The target is a DUF971 domain-containing protein from Ignavibacteriota, and the sequence used here may be one domain of it. The site is a surface of beta strands and their connecting loops, and the binder is an antibody Fv.

Target sequence: MNISPVKINIKDSRYLCINWDDGSESMLQLANLRKSCPCASCVAEKLNKPATYIPLLASAQLTIKDIKMVGNYAIQLVWQDEHDTGIYTFDKLKEGEY

Starting design: VH: QVQLQQSDAELVKPGASVKISCKASGYTSTSYILHWAKQKPEQGLEWIGYILLADGYSKYNEKFKGKATLTADKSSSTAYMQLNSLTSEDSAVYFCKRTYLNHWGQGTTLTVSS VL: DIQMTQSPASLSVSVGETVTITCRASENINKLLAWYQQKQGKSPQLLVYAASKLADGVPSRFSGSGSGTQYSLKINSLQSEDFGSYYCQHNYDFRTTFGGGTRLEIK

Predicted complex (target, then binder):
């Protein structure tokens, strides 16, 4: 997929909002992005929990500190709790796969 | 095959309320917003507001606050717009559209007559 | 909300002429602008997105341009099927207001 973001912003401290260069848009819940963090540590932690586990996340774990571009294919989300190891691809963000 | 199918035309009396539906099909997720627009006969398009199908989060054009209420049923992929206290000024075609710029519903004609 | 000022409001032209329609945004919309064509009694149809990209199936006689607050739609060698109404719409902040429209009529 040859899409890239034109604009990225946080709305109401709850949503990651992206305007794509194909004219489409995404509005993704920050809580879901944190729970589905694709980094190795988060994936491993999730696999070690029962399927019925529901994580309780503190405010700092759900608050974005910074957003960084990774090449031409992804963003890195930096959370207020300093968690910064998740790399979120444009393709999956656009498809709502987080 | 993305489709937005709107409910049928309505004829209503002044002072009544109406609820227009927009059923989305062909989507694999609910992490998208649906917009609503109004078009009076022979006039331009007005943006009413949007709703996030996933959780019902909505925002309105200030002009339509109190007139329109947006809701969503994510299990049926259906958005709703309720219009209250209808007057002849509310007679129009109402469209739902998705943020993919070419995804429009067919329109729902509302006629408010005394 | 971002105001979209579209001009002209109406235009009478002959087949074969070249037409330019403009939209001005009240603030920078970073090329997040679409142009639609609407035939009477039908839903709008996308012509241009991201200010300058043609939608699938749109003839190359249509083109969009602009940046910042100033945007244009140009129709070269107007055809009889091009008559109708045209609207710009921004998608900068999800509060996607429309321009006032341009009615393109046969002279």
């Amino acid at each position: 997929m040859n899409i890239s973001p034109v604009k990225i912003n946080i709305k109401d401290s709850r949503y990651l909002c992206i305007n794509w260069d194909d004219g489409s848009e995404s509005m993704l819940q920050l809580a879901n992005l944190r729970k589905s963090c694709p980094c190795a540590s988060c994936v491993a932690e999730k696999l070690n929990k029962p399927a019925t586990y529901i994580p309780l996340l503190a405010s700092a774990q759900l608050t974005i500190k910074d957003i960084k571009m990774v090449g031409n294919y992804a963003i890195q989300l930096v959370w207020q709790d300093e968690h910064d190891t998740g790399i979120y691809t444009f393709d999956k963000l656009k498809e709502g796969e987080y | 095959q993305v489709q937005l199918q709107q409910s049928d035309a309505e004829l209503v009396k002044p002072g009544a309320s109406v609820k227009i539906s927009c059923k989305a099909s062909g989507y694999t997720s609910t992490s998208y917003i649906l917009h609503w627009a109004k078009q009076k006969p022979e006039q331009g398009l007005e943006w009413i507001g949007y709703i996030l199908l996933a959780d019902g989060y909505s925002k309105y054009n200030e002009k339509f606050k109190g007139k329109a209420t947006l809701t969503a049923d994510k299990s049926s992929s259906t958005a709703y717009m309720q219009l209250n206290s209808l007057t002849s000024e509310d007679s129009a075609v109402y469209f739902c559209k998705r943020t993919y710029l070419n995804h429009w519903g067919q329109g729902t004609t509302l006629t408010v007559s005394s | 909300d971002i105001q979209m000022t579209q001009s002209p409001a109406s235009l009478s032209v002959s087949v074969g002429e070249t037409v330019t329609i403009t939209c001005r945004a009240s603030e920078n919309i970073n090329k997040l602008l679409a142009w639609y064509q609407q035939k009477q009694g039908k839903s709008p149809q996308l012509l241009v997105y991201a200010a300058s990209k043609l939608a699938d199936g749109v003839p190359s006689r249509f083109s969009g341009s602009g940046s910042g607050t100033q945007y244009s739609l140009k129709i070269n060698s107007l055809q009889s099927e091009d008559f109708g109404s045209y609207y710009c719409q921004h998608n900068y902040d999800f509060r996607t207001t429309f321009g006032g429209g341009t009615r393109l009529e046969i002279k």

All structures and binding effects described here are computed predictions, not laboratory measurements. Residues are numbered sequentially along each chain, without an antibody numbering scheme.

In the starting model, heavy-chain I33, L52 and Y57 and light-chain F94 gather around target M27. Heavy-chain H35 and light-chain N91 hydrogen-bond to target E25, while heavy-chain D55 and K59 form salt bridges with target R14 and D12, respectively. Each round modifies the best design so far and is compared with it.

## Round 1

Heavy-chain T99S with light-chain R95T leaves predicted binding essentially unchanged. Heavy-chain T99 rests against target E25, whereas serine, a methyl group smaller, only grazes that area. Light-chain position 95 has no lasting target contact with either side chain. Neither substitution is kept.

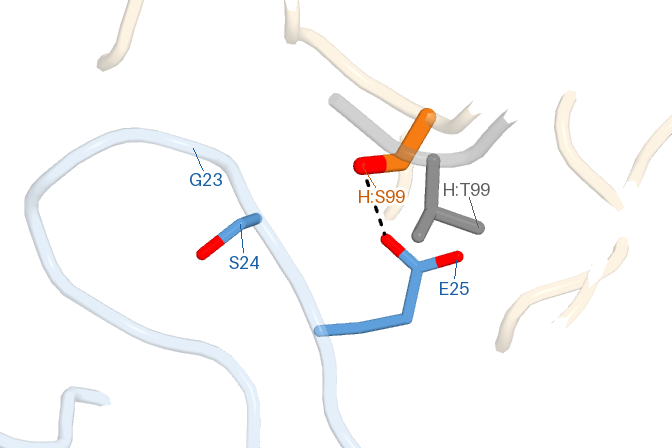
Heavy-chain T99S beside target G23, S24 and E25, with the old side chain in gray, the new one in orange and target residues in blue. Only one of the repeated predictions is pictured each time, with dashes for its possible hydrogen bonds; some don't hold up in repeat predictions, and the text doesn't count them.

## Round 2

Heavy-chain L52F/L53P/Y100Q is predicted to improve binding. Like the leucine before it, heavy-chain F52 lies against target Y15 and M27, and its ring may better suit these aromatic and sulfur-containing neighbors. Heavy-chain position 53 stays off the target, and Q100 only brushes target S24 and K94, where tyrosine leaned on S24.

Elsewhere, heavy-chain Y32 gains a hydrogen bond to target E95, and heavy-chain Y50 meets target M27. No single substitution can be credited, and all three are carried forward.

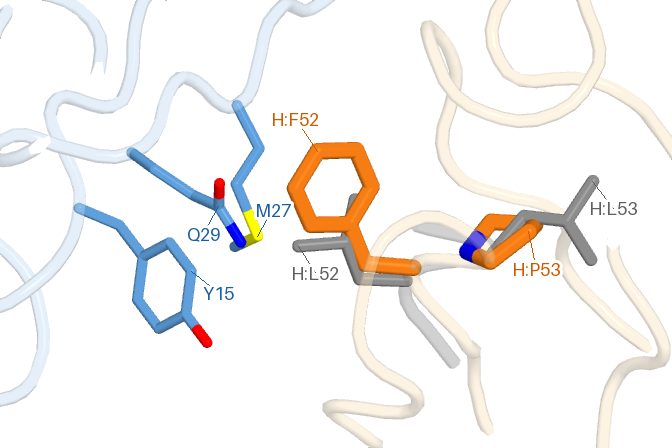
Heavy-chain L52F/L53P with target Y15, M27 and Q29.

## Round 3

Predicted binding is sharply reduced by heavy-chain Y50R/L101G with light-chain F94L. Beforehand, heavy-chain Y50 touches target M27, heavy-chain L101 touches target G23, and light-chain F94 spreads across the strands around target C17, E25 and M27. The variant cannot be placed reliably, so its contacts are unknown, but losing so much nonpolar surface is a plausible cause. The round 2 design stays.

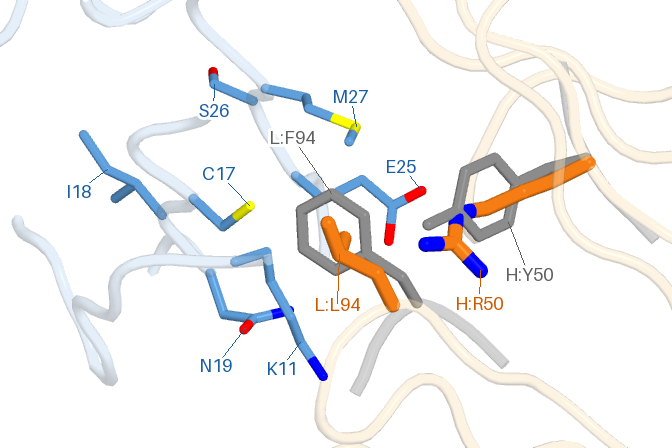
Light-chain F94L and heavy-chain Y50R near target C17, E25 and M27.

## Round 4

Light-chain L32F/N91Y is predicted to weaken binding greatly and is discarded. In the best design so far, light-chain L32 sits against target V6, while light-chain N91 lies on target G23 and bonds through its backbone to target N19. Two larger rings may crowd this close approach, although there is no dependable model of the new complex to check.

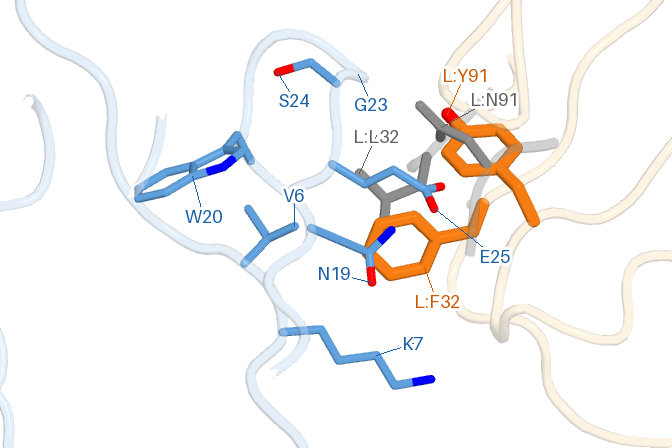
Light-chain L32F/N91Y with target V6, N19 and G23.

## Round 5

Heavy-chain Y57F with light-chain L32S/F94Q is predicted to impair binding. Without its hydroxyl, heavy-chain F57 keeps its packing but loses the hydrogen bond to target D12. Light-chain S32 hardly reaches target V6. Light-chain Q94 retains target C17 and hydrogen-bonds to N19, but no longer covers E25 or M27. The new polar bond seems too little to repay these losses, and the set is dropped.

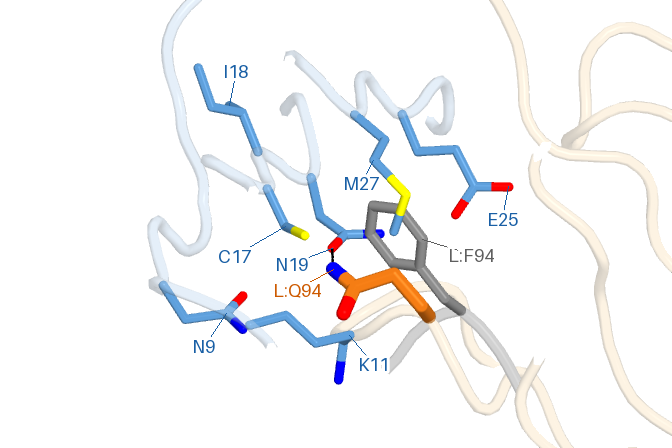
Light-chain F94Q among target C17, N19, E25 and M27.

## Round 6

With heavy-chain Y50N/F52Q, predicted binding is much reduced. Both original rings contact target M27, and heavy-chain F52 also meets target Y15. Polar amides probably make a poorer cover for this hydrophobic patch, though the variant's position on the target is unresolved. Both rings are retained.

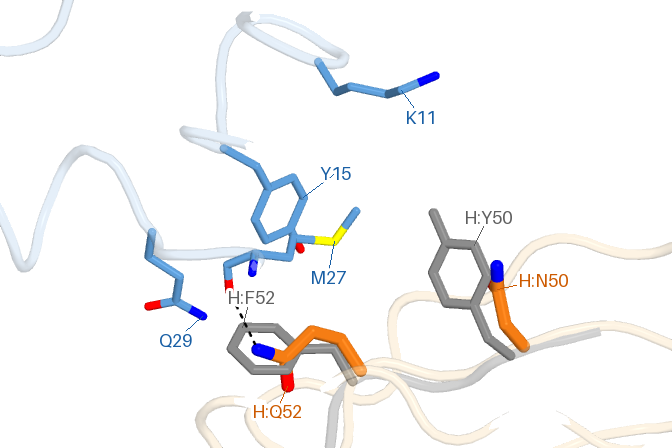
Heavy-chain Y50N/F52Q beside target Y15, M27 and Q29.

## Round 7

Light-chain Y49N/A50F/F94H is predicted to impair binding severely and is not kept. Before the change, light-chain framework residue Y49 rests on target D22, light-chain A50 skims target D21, and light-chain F94 covers the strands. No trustworthy arrangement emerges afterward. Lost packing at position 49, added bulk at 50 or a more polar ring at 94 could each contribute.

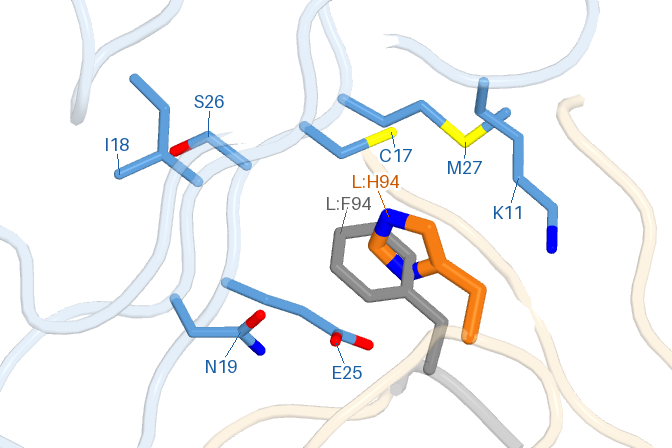
Light-chain F94H with target C17, N19, E25 and M27.

## Round 8

Heavy-chain F52L with light-chain A50H/N91L is predicted to weaken binding. The restored heavy-chain leucine still touches target Y15 and M27, and light-chain H50 settles against target D21. Light-chain L91 keeps the backbone bond to target N19, which needs no particular side chain, but leaves target G23.

Heavy-chain Y32 and Y50 also lose the contacts gained in round 2. New contacts, including a backbone bond between heavy-chain S31 and target M27, apparently do not compensate. The round 2 design remains the best so far.

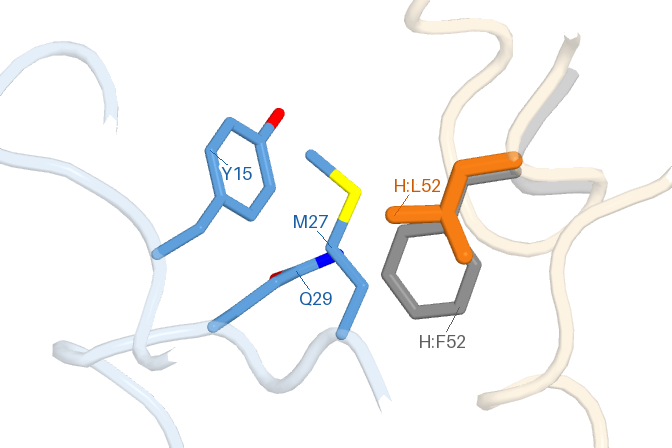
Heavy-chain F52L next to target Y15, M27 and Q29.

## Round 9

Predicted binding is greatly reduced when heavy-chain Y50I joins light-chain K53R/F94L, so none is kept. The resulting complex is too uncertain to read. Light-chain K53 has no stable target contact beforehand, which makes the loss of the two rings beside target M27 the likelier cause. Hydrophobic character alone may not replace their flat shape.

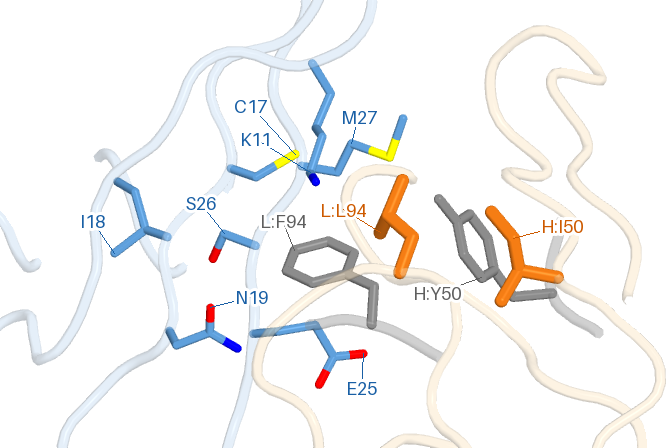
Light-chain F94L and heavy-chain Y50I around target C17, E25 and M27.

## Round 10

Heavy-chain F52L/D55E with light-chain L32F is predicted to weaken binding substantially. Heavy-chain D55 forms a salt bridge with target R14 and hydrogen bonds to target Y15 and Q29. Glutamate keeps the charge, but its extra length may misalign these bonds. With no reliable placement and two packing residues also changed, this remains a guess. The set is discarded.

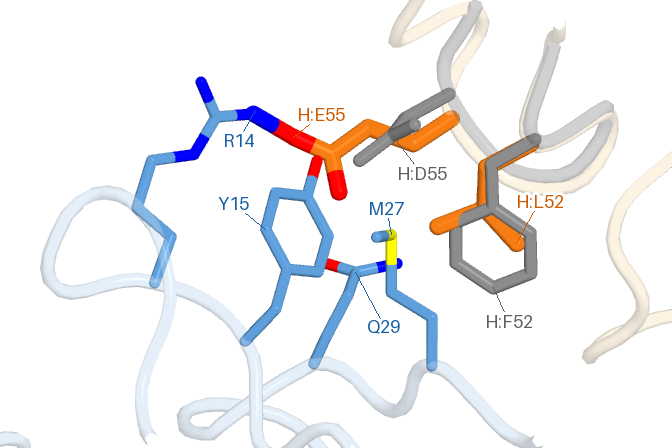
Heavy-chain F52L/D55E with target R14, Y15, M27 and Q29.

## Round 11

Combining heavy-chain Y32N/Q100S with light-chain F94Y is predicted to impair binding strongly. Heavy-chain N32 loses the hydrogen bond to target E95, and heavy-chain position 100 remains marginal. Light-chain Y94 bonds to the backbone of target I18 and S26 but packs less broadly than phenylalanine. Burying a hydroxyl costs its bonds to water, so the new bonds may bring little net gain. Nothing is carried forward.

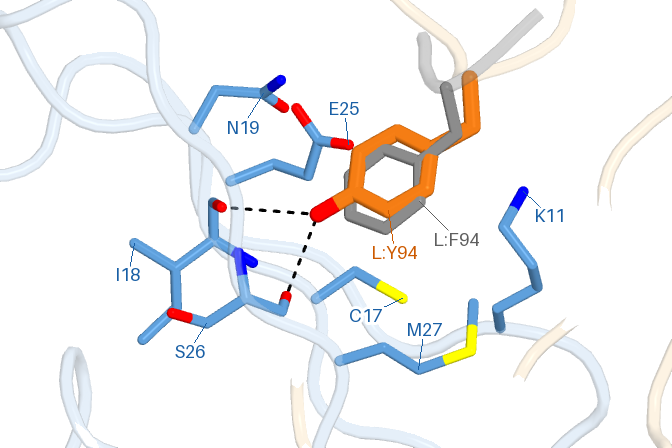
Light-chain F94Y near target C17, I18, S26 and M27.

## Round 12

Heavy-chain T30S/T99S is predicted to strengthen binding. Heavy-chain S30 hydrogen-bonds to the backbone of target G96, where threonine made no lasting contact, and heavy-chain S99 stays against target E25. Nearby, heavy-chain S29 meets target E95, and heavy-chain S31 touches target S26 and pairs backbone to backbone with M27.

Heavy-chain Y32 gives up its bond to target E95, and light-chain F94 loses target K11 and S26. A closer fit of CDR-H1, the first heavy-chain binding loop, may outweigh those losses. Both substitutions are kept.

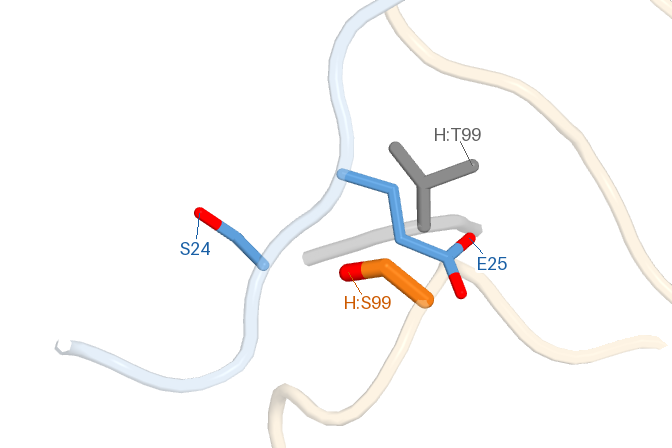
Heavy-chain T99S beside target S24 and E25.

## Round 13

Predicted binding is severely reduced by heavy-chain Y57F with light-chain Y49F/N91Q. Both phenylalanines preserve the packing of the tyrosines they replace, but heavy-chain F57 again cannot hydrogen-bond to target D12. Light-chain Q91 keeps its backbone bond to target N19 and loses the bond to the G23 backbone. These polar losses may explain the drop. The round 12 design stays.

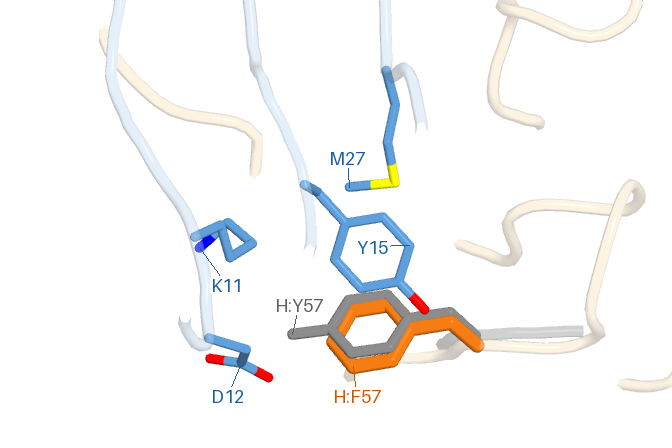
Heavy-chain Y57F with target K11, D12, Y15 and M27.

## Round 14

Heavy-chain Q100N with light-chain L32F is predicted to weaken binding sharply and is set aside. Heavy-chain Q100 now lies on target G23, whereas the shorter asparagine only grazes S24. Light-chain F32 touches target V6 and N19 just as leucine does, although light-chain Y92 loses its packing against target K7. Such modest shifts do not explain the size of the effect.

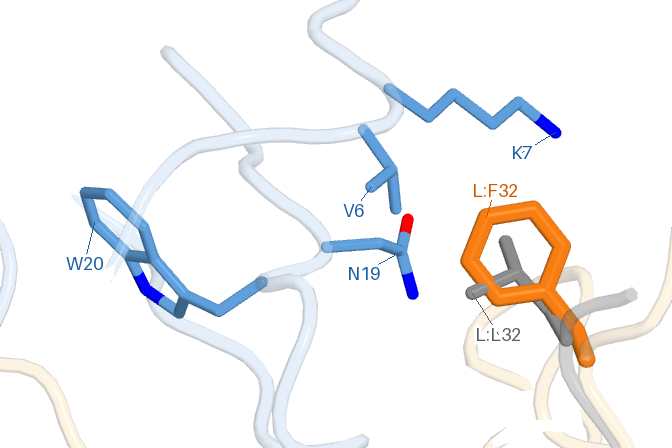
Light-chain L32F near target V6, K7 and N19.

## Round 15

With heavy-chain T28Y and light-chain F94D, predicted binding is greatly reduced. Heavy-chain position 28 engages the target in neither form. Light-chain D94 abandons target C17, E25 and M27 for a salt bridge with target K11, which also ends up near the like-charged heavy-chain K59. An ion pair appears a poor exchange for the ring's coverage, and neither substitution is kept.

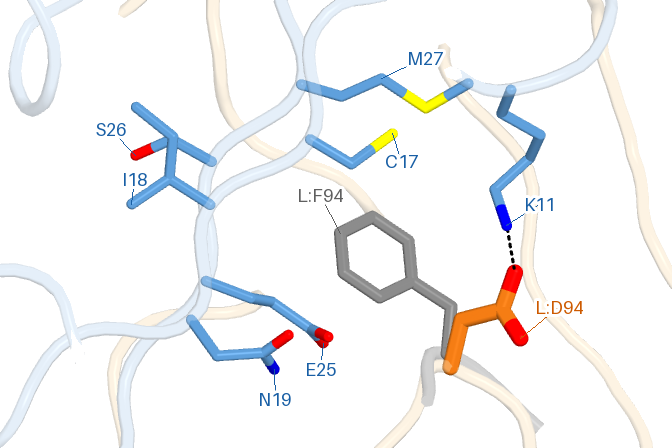
Light-chain F94D among target K11, C17, E25 and M27.

## Round 16

Predicted binding is improved by heavy-chain Y32E/F52Y with light-chain R95T. Heavy-chain Y52 keeps target Y15 and M27, reaches Q29 and adds a hydrogen bond to the M27 backbone. Heavy-chain Y32E sacrifices only a faint touch on target E25, and light-chain position 95 remains out of contact.

Heavy-chain S29 and S99 gain bonds to the backbone of target E95 and E25, respectively, while heavy-chain D55 loses its bond to target Q29. Adding a hydroxyl while preserving the ring's packing is a plausible source of the gain, though it is not tested alone. All three substitutions are kept.

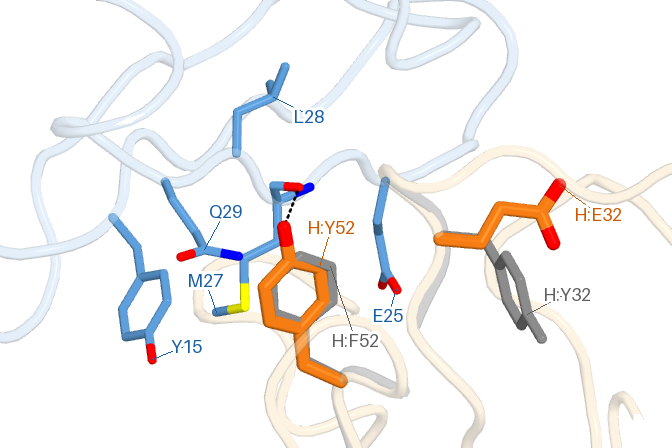
Heavy-chain Y32E/F52Y with target Y15, E25, M27 and Q29.

## The final design

The round 16 design is the best overall, with a confidently modelled interface and predicted binding much improved over the start. It carries heavy-chain T30S/Y32E/L52Y/L53P/T99S/Y100Q and light-chain R95T.

Final design: VH: QVQLQQSDAELVKPGASVKISCKASGYTSSSEILHWAKQKPEQGLEWIGYIYPADGYSKYNEKFKGKATLTADKSSSTAYMQLNSLTSEDSAVYFCKRSQLNHWGQGTTLTVSS VL: DIQMTQSPASLSVSVGETVTITCRASENINKLLAWYQQKQGKSPQLLVYAASKLADGVPSRFSGSGSGTQYSLKINSLQSEDFGSYYCQHNYDFTTTFGGGTRLEIK

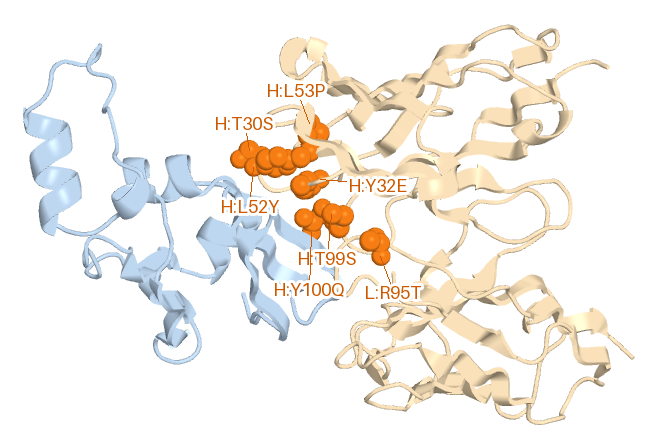
The whole final complex, with the target in pale blue, the binder in pale orange and side chains that differ from the start as orange spheres.

## What this target wants

The predictions favor aromatic rings over the target's strands: tyrosines at heavy-chain 50, 52 and 57 around target M27 and Y15, and phenylalanine at light-chain 94 over target C17 and E25. They also favor serines at heavy-chain 29 to 31 and 99, where the loops come close enough to bond with the target backbone at E25, M27 and K94 to G96.

Well-placed polar groups complete the modelled interface. Heavy-chain H35 and light-chain N91 bond to target E25, heavy-chain D55 to target Y15, and heavy-chain Y57 to target D12. Light-chain L32 and Y92 hold the edge around target V6 and K7.

Because substitutions come in groups, the warnings rest on recurring patterns. Predicted binding is reduced in every variant that replaces light-chain F94, N91 or L32, replaces heavy-chain Y50, or removes the hydroxyl of heavy-chain Y57. The predictions favor leaving those residues alone, even when a swap looks conservative, and adding hydrogen bonds to the target backbone where the aromatic packing can largely be preserved.